# Fitting a minibinder to an Enterobacterales cytoplasmic protein

How does a small helical protein grip a surface that mixes greasy strands with loops bearing aromatic and charged side chains? It has to cover the nonpolar groups while leaving the polar ones a partner or access to water. That is the problem posed to a 69-residue minibinder by our target, a cytoplasmic protein from Enterobacterales, or possibly one domain of it.

Target sequence: MIKFQDFRKRYSEVLKVEDEEKKSFQKVAGMIVRHFESSLDLEYSQYPVTFSGNPAENNILLSYVFIATEKGGRHVELKALRPDKKGALSFYVCLTVDKSTMSYPKRTLYARLSLRCNGDGFTVTVGEEAIETDLSKYPTEAELAAISEATKHVMLIELGSDAPKRKY

Starting binder: GLRREYEKLKALFKAQPSLQAVANIFEDQYEKIMADPDVSPEEIEAFRKLMRAAARFAKRIDREIRAAQ

In silico complex, binder last:
């Protein structure tokens, strides 16, 4: 006879599996973002924001590369990412661009990525045109580089589309 | 009050997209202060001082961007 305690035991097992899946997605998202950042050869990973003449007291450091859950969104940590009910994890890889660390304006570029399980690896969708590529169970440099370059391509297209349009 | 001061700063940040990452830091801190019943008067005053410094910074950055256009 099934009892309430059997429902509680099953619920606990379901929660554990969901947590493990979430952590698996977060780990892969981390590998993607870290590879993207590394592949840029940034001179500095962060830039200062100084409010006063004393940089040591009011110096905030902000990252050039970060992730967000929505376009135009704030920096979130990997632990904040959650798969949706369809089993896909979507997030934005974000890149701040400027002329130098101390210069303004600065602009943030956003590229949407979506992860979905595919066998023992993942299918990664990049950009709104949904360019798909695969990650194996143990992602290789070539696999991660393909994602990084697709992400940069999406960002460069967006950057170019904001150029002033010429009158004819 | 504190809310009025924050809203003035928020408006300065909203006018300048380049400062959105900074704006997010101030929004997070404001929300923490407003949610914490035990926040000290010293903490509140430190935040007020920081908001005033950030307002001057935002105005300086706006001028620099306009001058470069």

Every structure here is predicted, and every binding outcome is inferred from those models without any measurement.

At the start, binder helices 2 and 3 cover target V49, F51 and I60. The binder's S18–L19 loop and helix 3 meet target Y104, while binder E27 and D28 form salt bridges with target R74. From here on, residues belong to the binder unless marked as the target's.

## S18->T/L19->N/D28->Y

Q: What happens when S18->T/L19->N in the loop join D28->Y in helix 2?

A: The candidate scores far below the parent sequence. Originally, S18 hydrogen-bonds to the backbone of target K106, S18 and L19 rest against target Y104, and D28 pairs with target R74. Afterward, the binder cannot be placed reliably. Any of these swaps could be responsible, and none is kept.

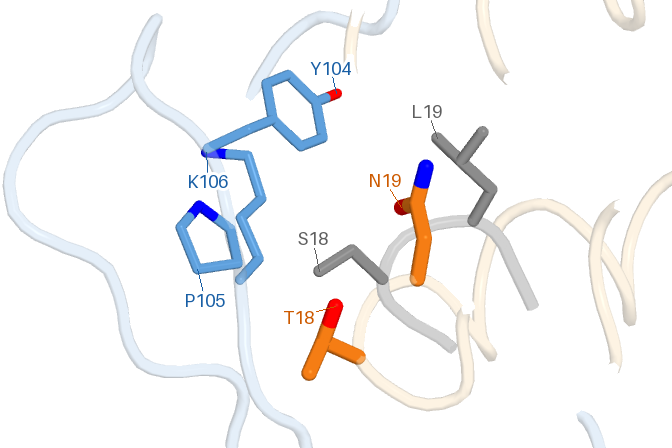
S18->T/L19->N are shown near target Y104, P105 and K106, with old side chains gray, new ones orange and target residues blue. Only one of the repeated predictions is pictured each time, with dashes for its possible hydrogen bonds; only those that persist from model to model count as bonds in the text.

## A23->E/A53->G/A54->G

Q: How about A23->E in helix 2, with A53->G/A54->G in helix 3?

A: The predicted effect is strongly negative. A23 has no lasting contact, but A54 sits against target F51 and A53 grazes it. With the swaps, the binding arrangement becomes uncertain. Adjacent glycines may loosen the helix as well as remove nonpolar surface.

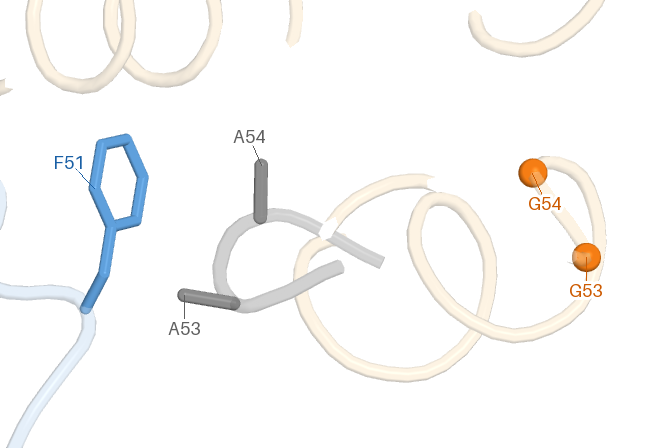
A53->G/A54->G appear beside target F51, with the candidate overlaid on the earlier pose.

## S18->L

Q: What does the loop swap S18->L do alone?

A: It is predicted to weaken binding greatly, leaving no dependable placement. Serine lies against target Y104 and bonds to the backbone of target K106. Leucine is bulkier and lacks a hydroxyl. A need for something small here would also fit the earlier threonine candidate.

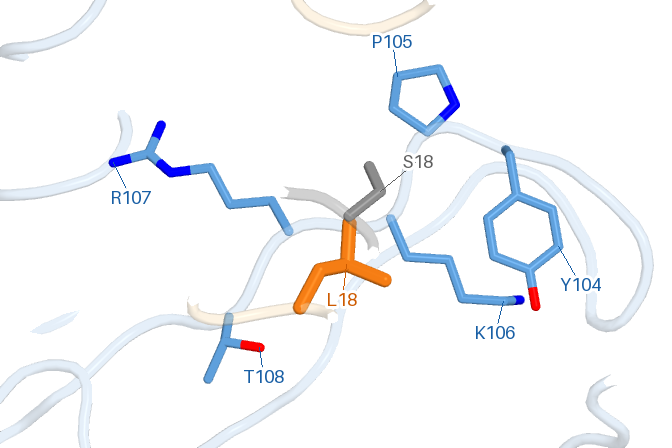
S18->L is shown with target Y104 through T108.

## I61->F

Q: And I61->F, in helix 3?

A: This scores far below the parent sequence. I61 leans on target Y104, whereas the phenylalanine version finds no convincing pose. Both side chains are hydrophobic, so the ring's size or shape is the likely difficulty.

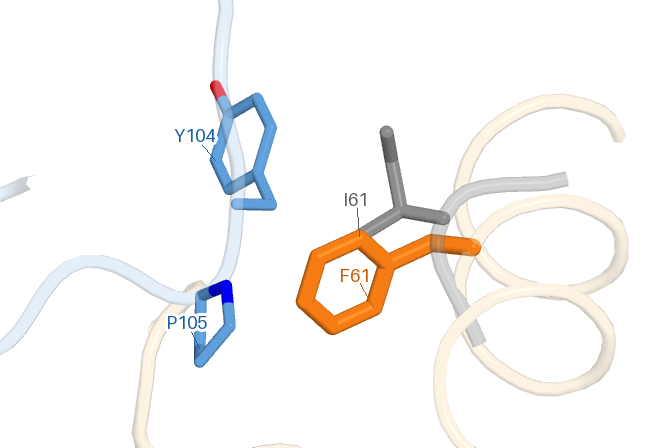
I61->F is shown beside target Y104 and P105.

## D28->N

Q: What follows when D28->N removes a charge from helix 2?

A: The predicted effect is neutral, so D28 stays. Its salt bridge to target R74 becomes a hydrogen bond with some packing, and E31 replaces E27 as a partner for that arginine. The neighboring acids seem able to compensate.

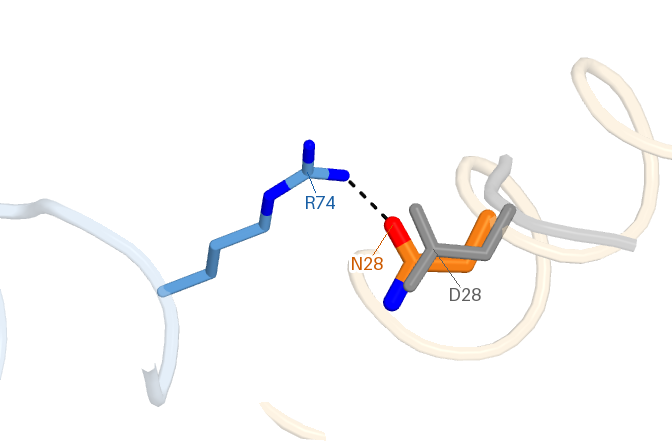
D28->N is shown with target R74.

## N24->F/L50->I/A54->E

Q: Where does N24->F in helix 2, plus L50->I/A54->E in helix 3, leave us?

A: The candidate scores far below the parent sequence. N24 originally touches target R74, and L50 and A54 touch target F51; the new complex is too uncertain to read. A charge beside that ring could be costly, but this candidate cannot separate the swaps.

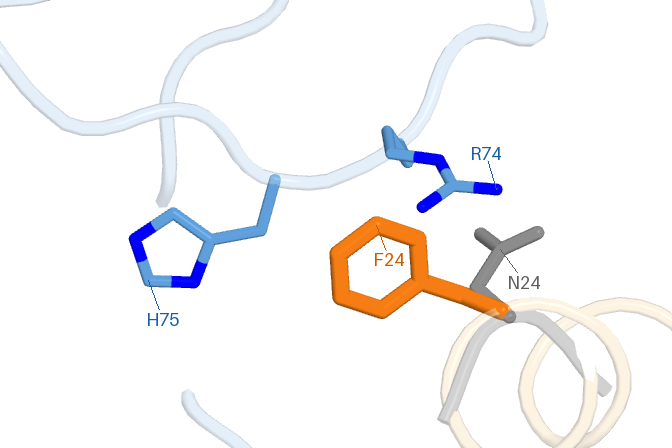
N24->F appears near target R74 and H75, with the candidate overlaid on the earlier pose.

## N24->F

Q: What about N24->F by itself?

A: The predicted effect is positive, and this becomes the parent sequence. Phenylalanine keeps the contact with target R74 and extends to target G73, plausibly because a flat ring lies well against exposed loop backbone. The preceding loss therefore points to L50->I, A54->E or both.

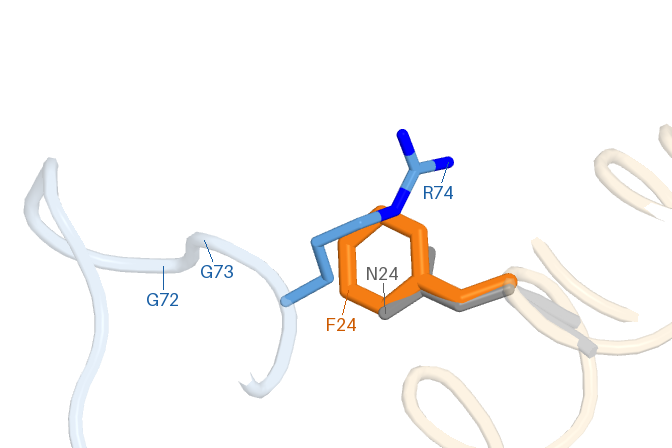
N24->F is shown with target G72, G73 and R74.

## A21->Q/I25->Y/A46->K

Q: With F24 in place, what comes of A21->Q/I25->Y in helix 2 and A46->K in helix 3?

A: Together they are predicted to strengthen binding, and all are carried forward. A21 only brushes target Y47 and L62, while the longer Q21 reaches target F66. Y25 retains the contact I25 makes with target I60 but drops target L62. Position 46 has no stable partner either way.

Elsewhere, S18 moves its packing from target Y104 to P105, and L50 picks up target N58. Glutamine's reach may help, but no single swap can take the credit.

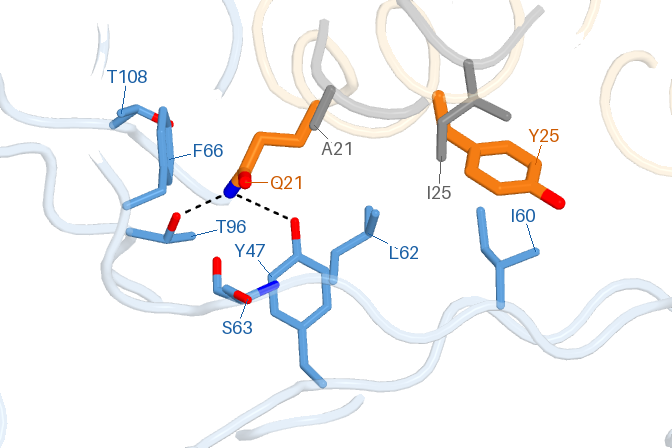
A21->Q/I25->Y are shown amid target residues including Y47, I60, L62 and F66.

## K46->Y

Q: Staying in helix 3, what does K46->Y do?

A: Its predicted effect is strongly negative. Neither residue holds a steady contact with the target, yet the binder shifts and E27 loses its salt bridge to target R74. The contacts do not explain so large a drop, since D28->N loses that bridge at no evident cost.

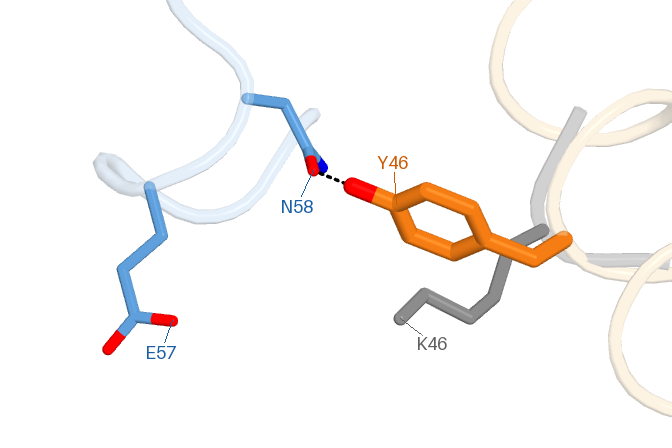
K46->Y is shown near target E57 and N58.

## F26->V

Q: Suppose F26->V shrinks a side chain in helix 2. What then?

A: The candidate scores above the parent sequence and replaces it. F26 presses against target F51, which valine merely skims. Less contact does not itself explain a gain, though the smaller residue may relieve crowding around that ring.

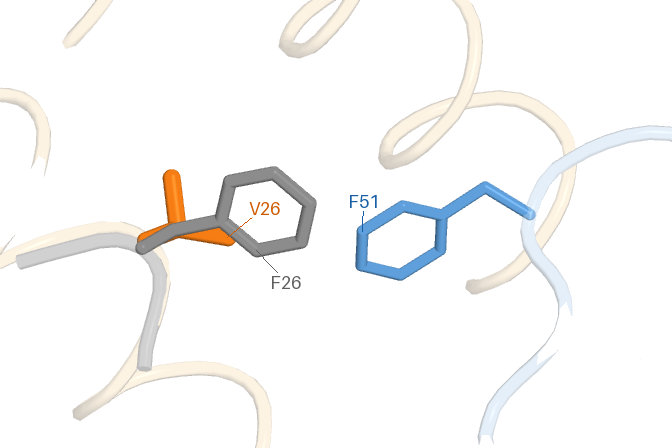
F26->V is shown beside target F51.

## V22->M/L50->W/A54->V

Q: How do the larger side chains of V22->M/L50->W/A54->V fare across helices 2 and 3?

A: They are predicted to weaken binding sharply. Each position still touches target F51, M22 retains target V49, and both M22 and W50 add target I60. The combined bulk may overfill this patch, so added contacts need not mean a better fit.

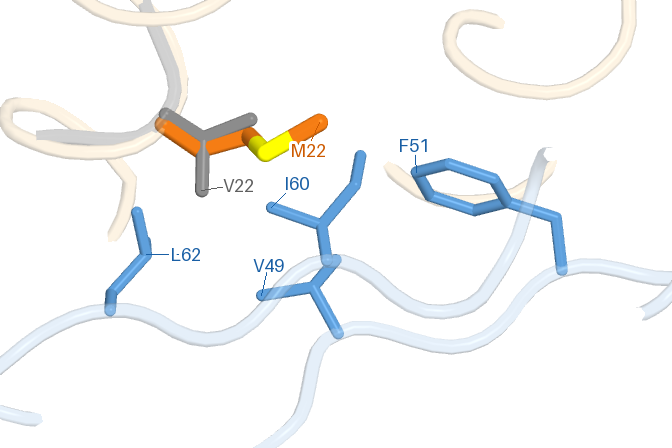
V22->M is shown with target V49, F51, I60 and L62.

## D36->N

Q: What is the effect of D36->N, in a binder loop?

A: It scores about level with the parent sequence and is not adopted. Neither the acid nor the amide engages the target consistently, which suggests that this charge matters little to the interface.

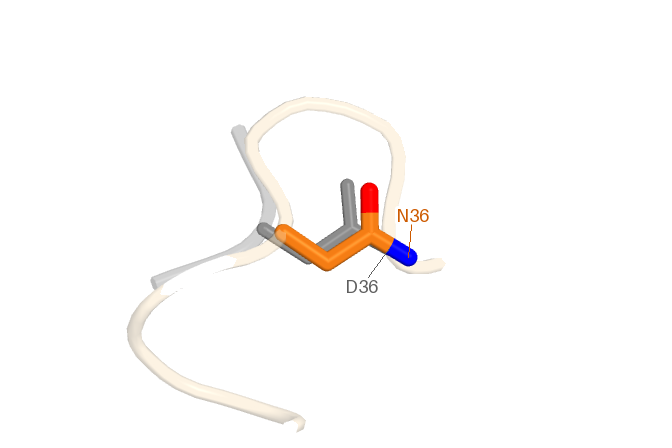
D36->N is shown with no target residue near enough to draw.

## I65->A

Q: And if I65->A trims the far end of helix 3?

A: The predicted effect is negative. Isoleucine covers target Y104 and P105, and alanine keeps hold of neither. Even this close to the chain's end, nonpolar reach appears to count.

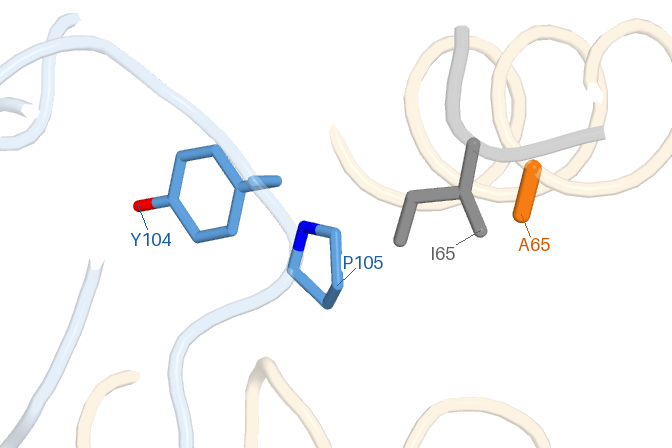
I65->A is shown with target Y104 and P105.

## L19->W/E27->W/F57->T

Q: What happens with L19->W/E27->W/F57->T, spanning the loop and helices 2 and 3?

A: This candidate scores far below the parent sequence. The binder shifts, and all three positions disengage: 19 from target Y104, 27 from target R74, and 57 from target V49, T50, F51 and Y104. Losing the central F57 ring is a plausible cause, although either tryptophan could contribute.

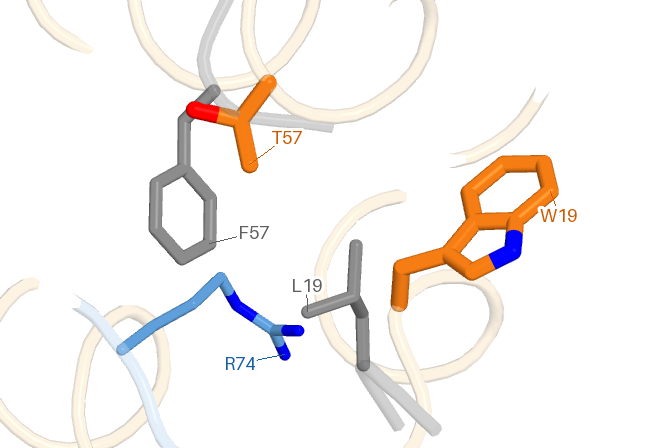
F57->T/L19->W are shown with target R74, the old binder overlaid on the new pose.

## F24->L

Q: Back in helix 2, how does F24->L compare?

A: Leucine is predicted to weaken binding. F24 now spans target G72, G73 and R74, while L24 touches only the arginine. Q20 also loses its hydrogen bond to the backbone of target G72. As in the comparison with asparagine, the broad ring seems to suit this loop better.

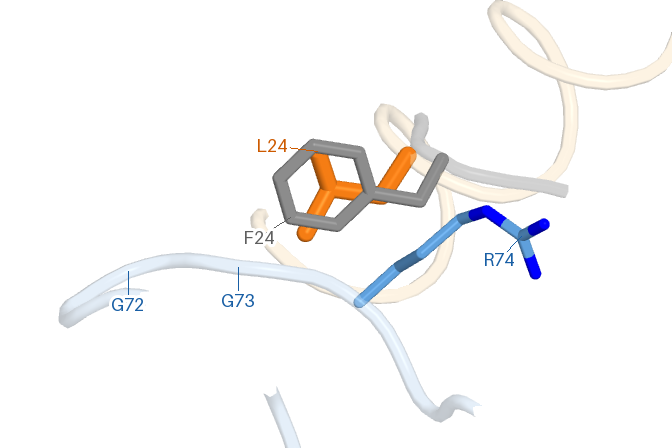
F24->L is shown beside target G72, G73 and R74.

## F57->Y/I61->V/I65->M

Q: What do F57->Y/I61->V/I65->M do along helix 3?

A: Their combined predicted effect is negative. Each position keeps its partners around target Y104, Y57 adds a hydrogen bond to that tyrosine, and R60 gains one to the backbone of target T50. These contacts leave the loss unexplained; perhaps the new bonds fail to repay poorer packing or the removal of water.

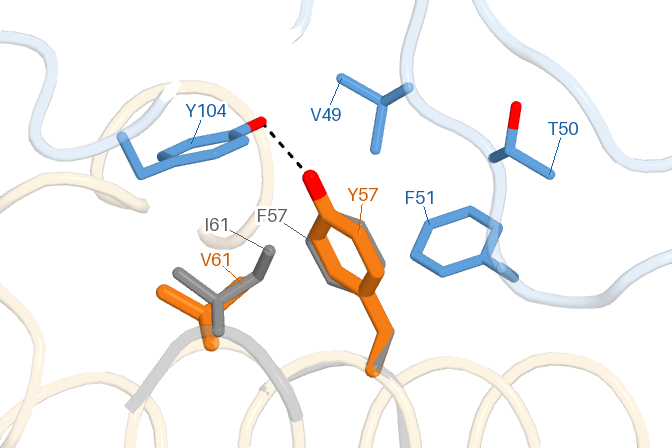
F57->Y/I61->V are shown with target V49, T50, F51 and Y104.

## V26->K/E31->D/L50->I

Q: What of V26->K/E31->D in helix 2, with L50->I in helix 3?

A: Binding is predicted to weaken greatly. In the parent sequence, V26 skims target F51, L50 rests on it, and E31 pairs with target R74. The candidate has no trustworthy placement. Lysine near a greasy patch, a shorter acid and altered branching are all possible causes.

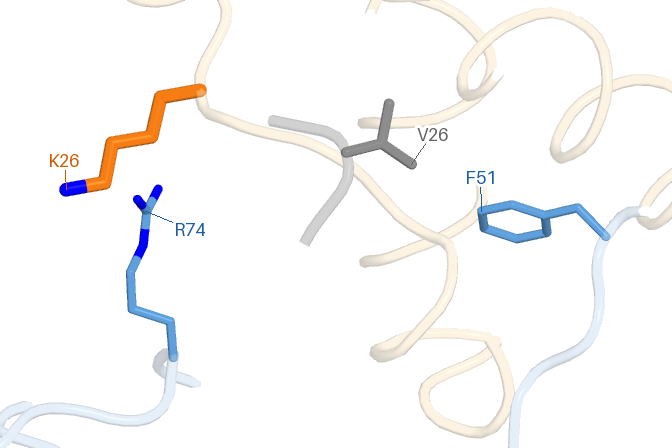
V26->K appears with target F51 and R74, the candidate overlaid on the earlier pose.

## The resulting binder

The best design carries A21->Q/N24->F/I25->Y/F26->V/A46->K. It scores far above the start, and its interface is predicted with confidence.

Final sequence: GLRREYEKLKALFKAQPSLQQVAFYVEDQYEKIMADPDVSPEEIEKFRKLMRAAARFAKRIDREIRAAQ

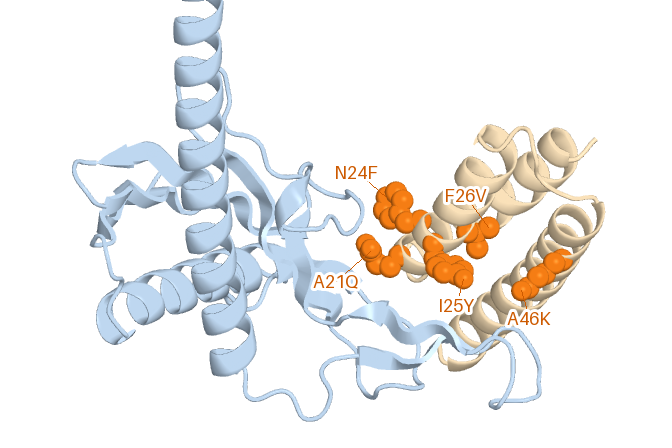
The whole final complex shows the target in pale blue and the binder in pale orange, with side chains changed from the start as orange spheres.

## What does this target want?

Around target V49 and F51, the predictions favor fitted nonpolar packing from V22, L50, A53, A54 and F57, with valine preferred to phenylalanine at 26. F57 also joins L19, I61 and I65 around target Y104, beside the small S18 that bonds to the backbone of target K106.

At the target's G72–R74 loop, they favor an aromatic residue at 24, accompanied by a hydrogen bond from Q20 and the acids E27, D28 and E31, although an amide is tolerated at 28. Q21 meets target F66 and hydrogen-bonds to target Y110, and Y25 covers target I60, but their benefit is seen only together with K46.

The predictions disfavor leucine at 18, phenylalanine at 61, alanine at 65 and tyrosine at 46. Less certainly, because those swaps come in groups, they argue against glycines in helix 3, removing the ring at 57, and adding bulk or charge around target F51.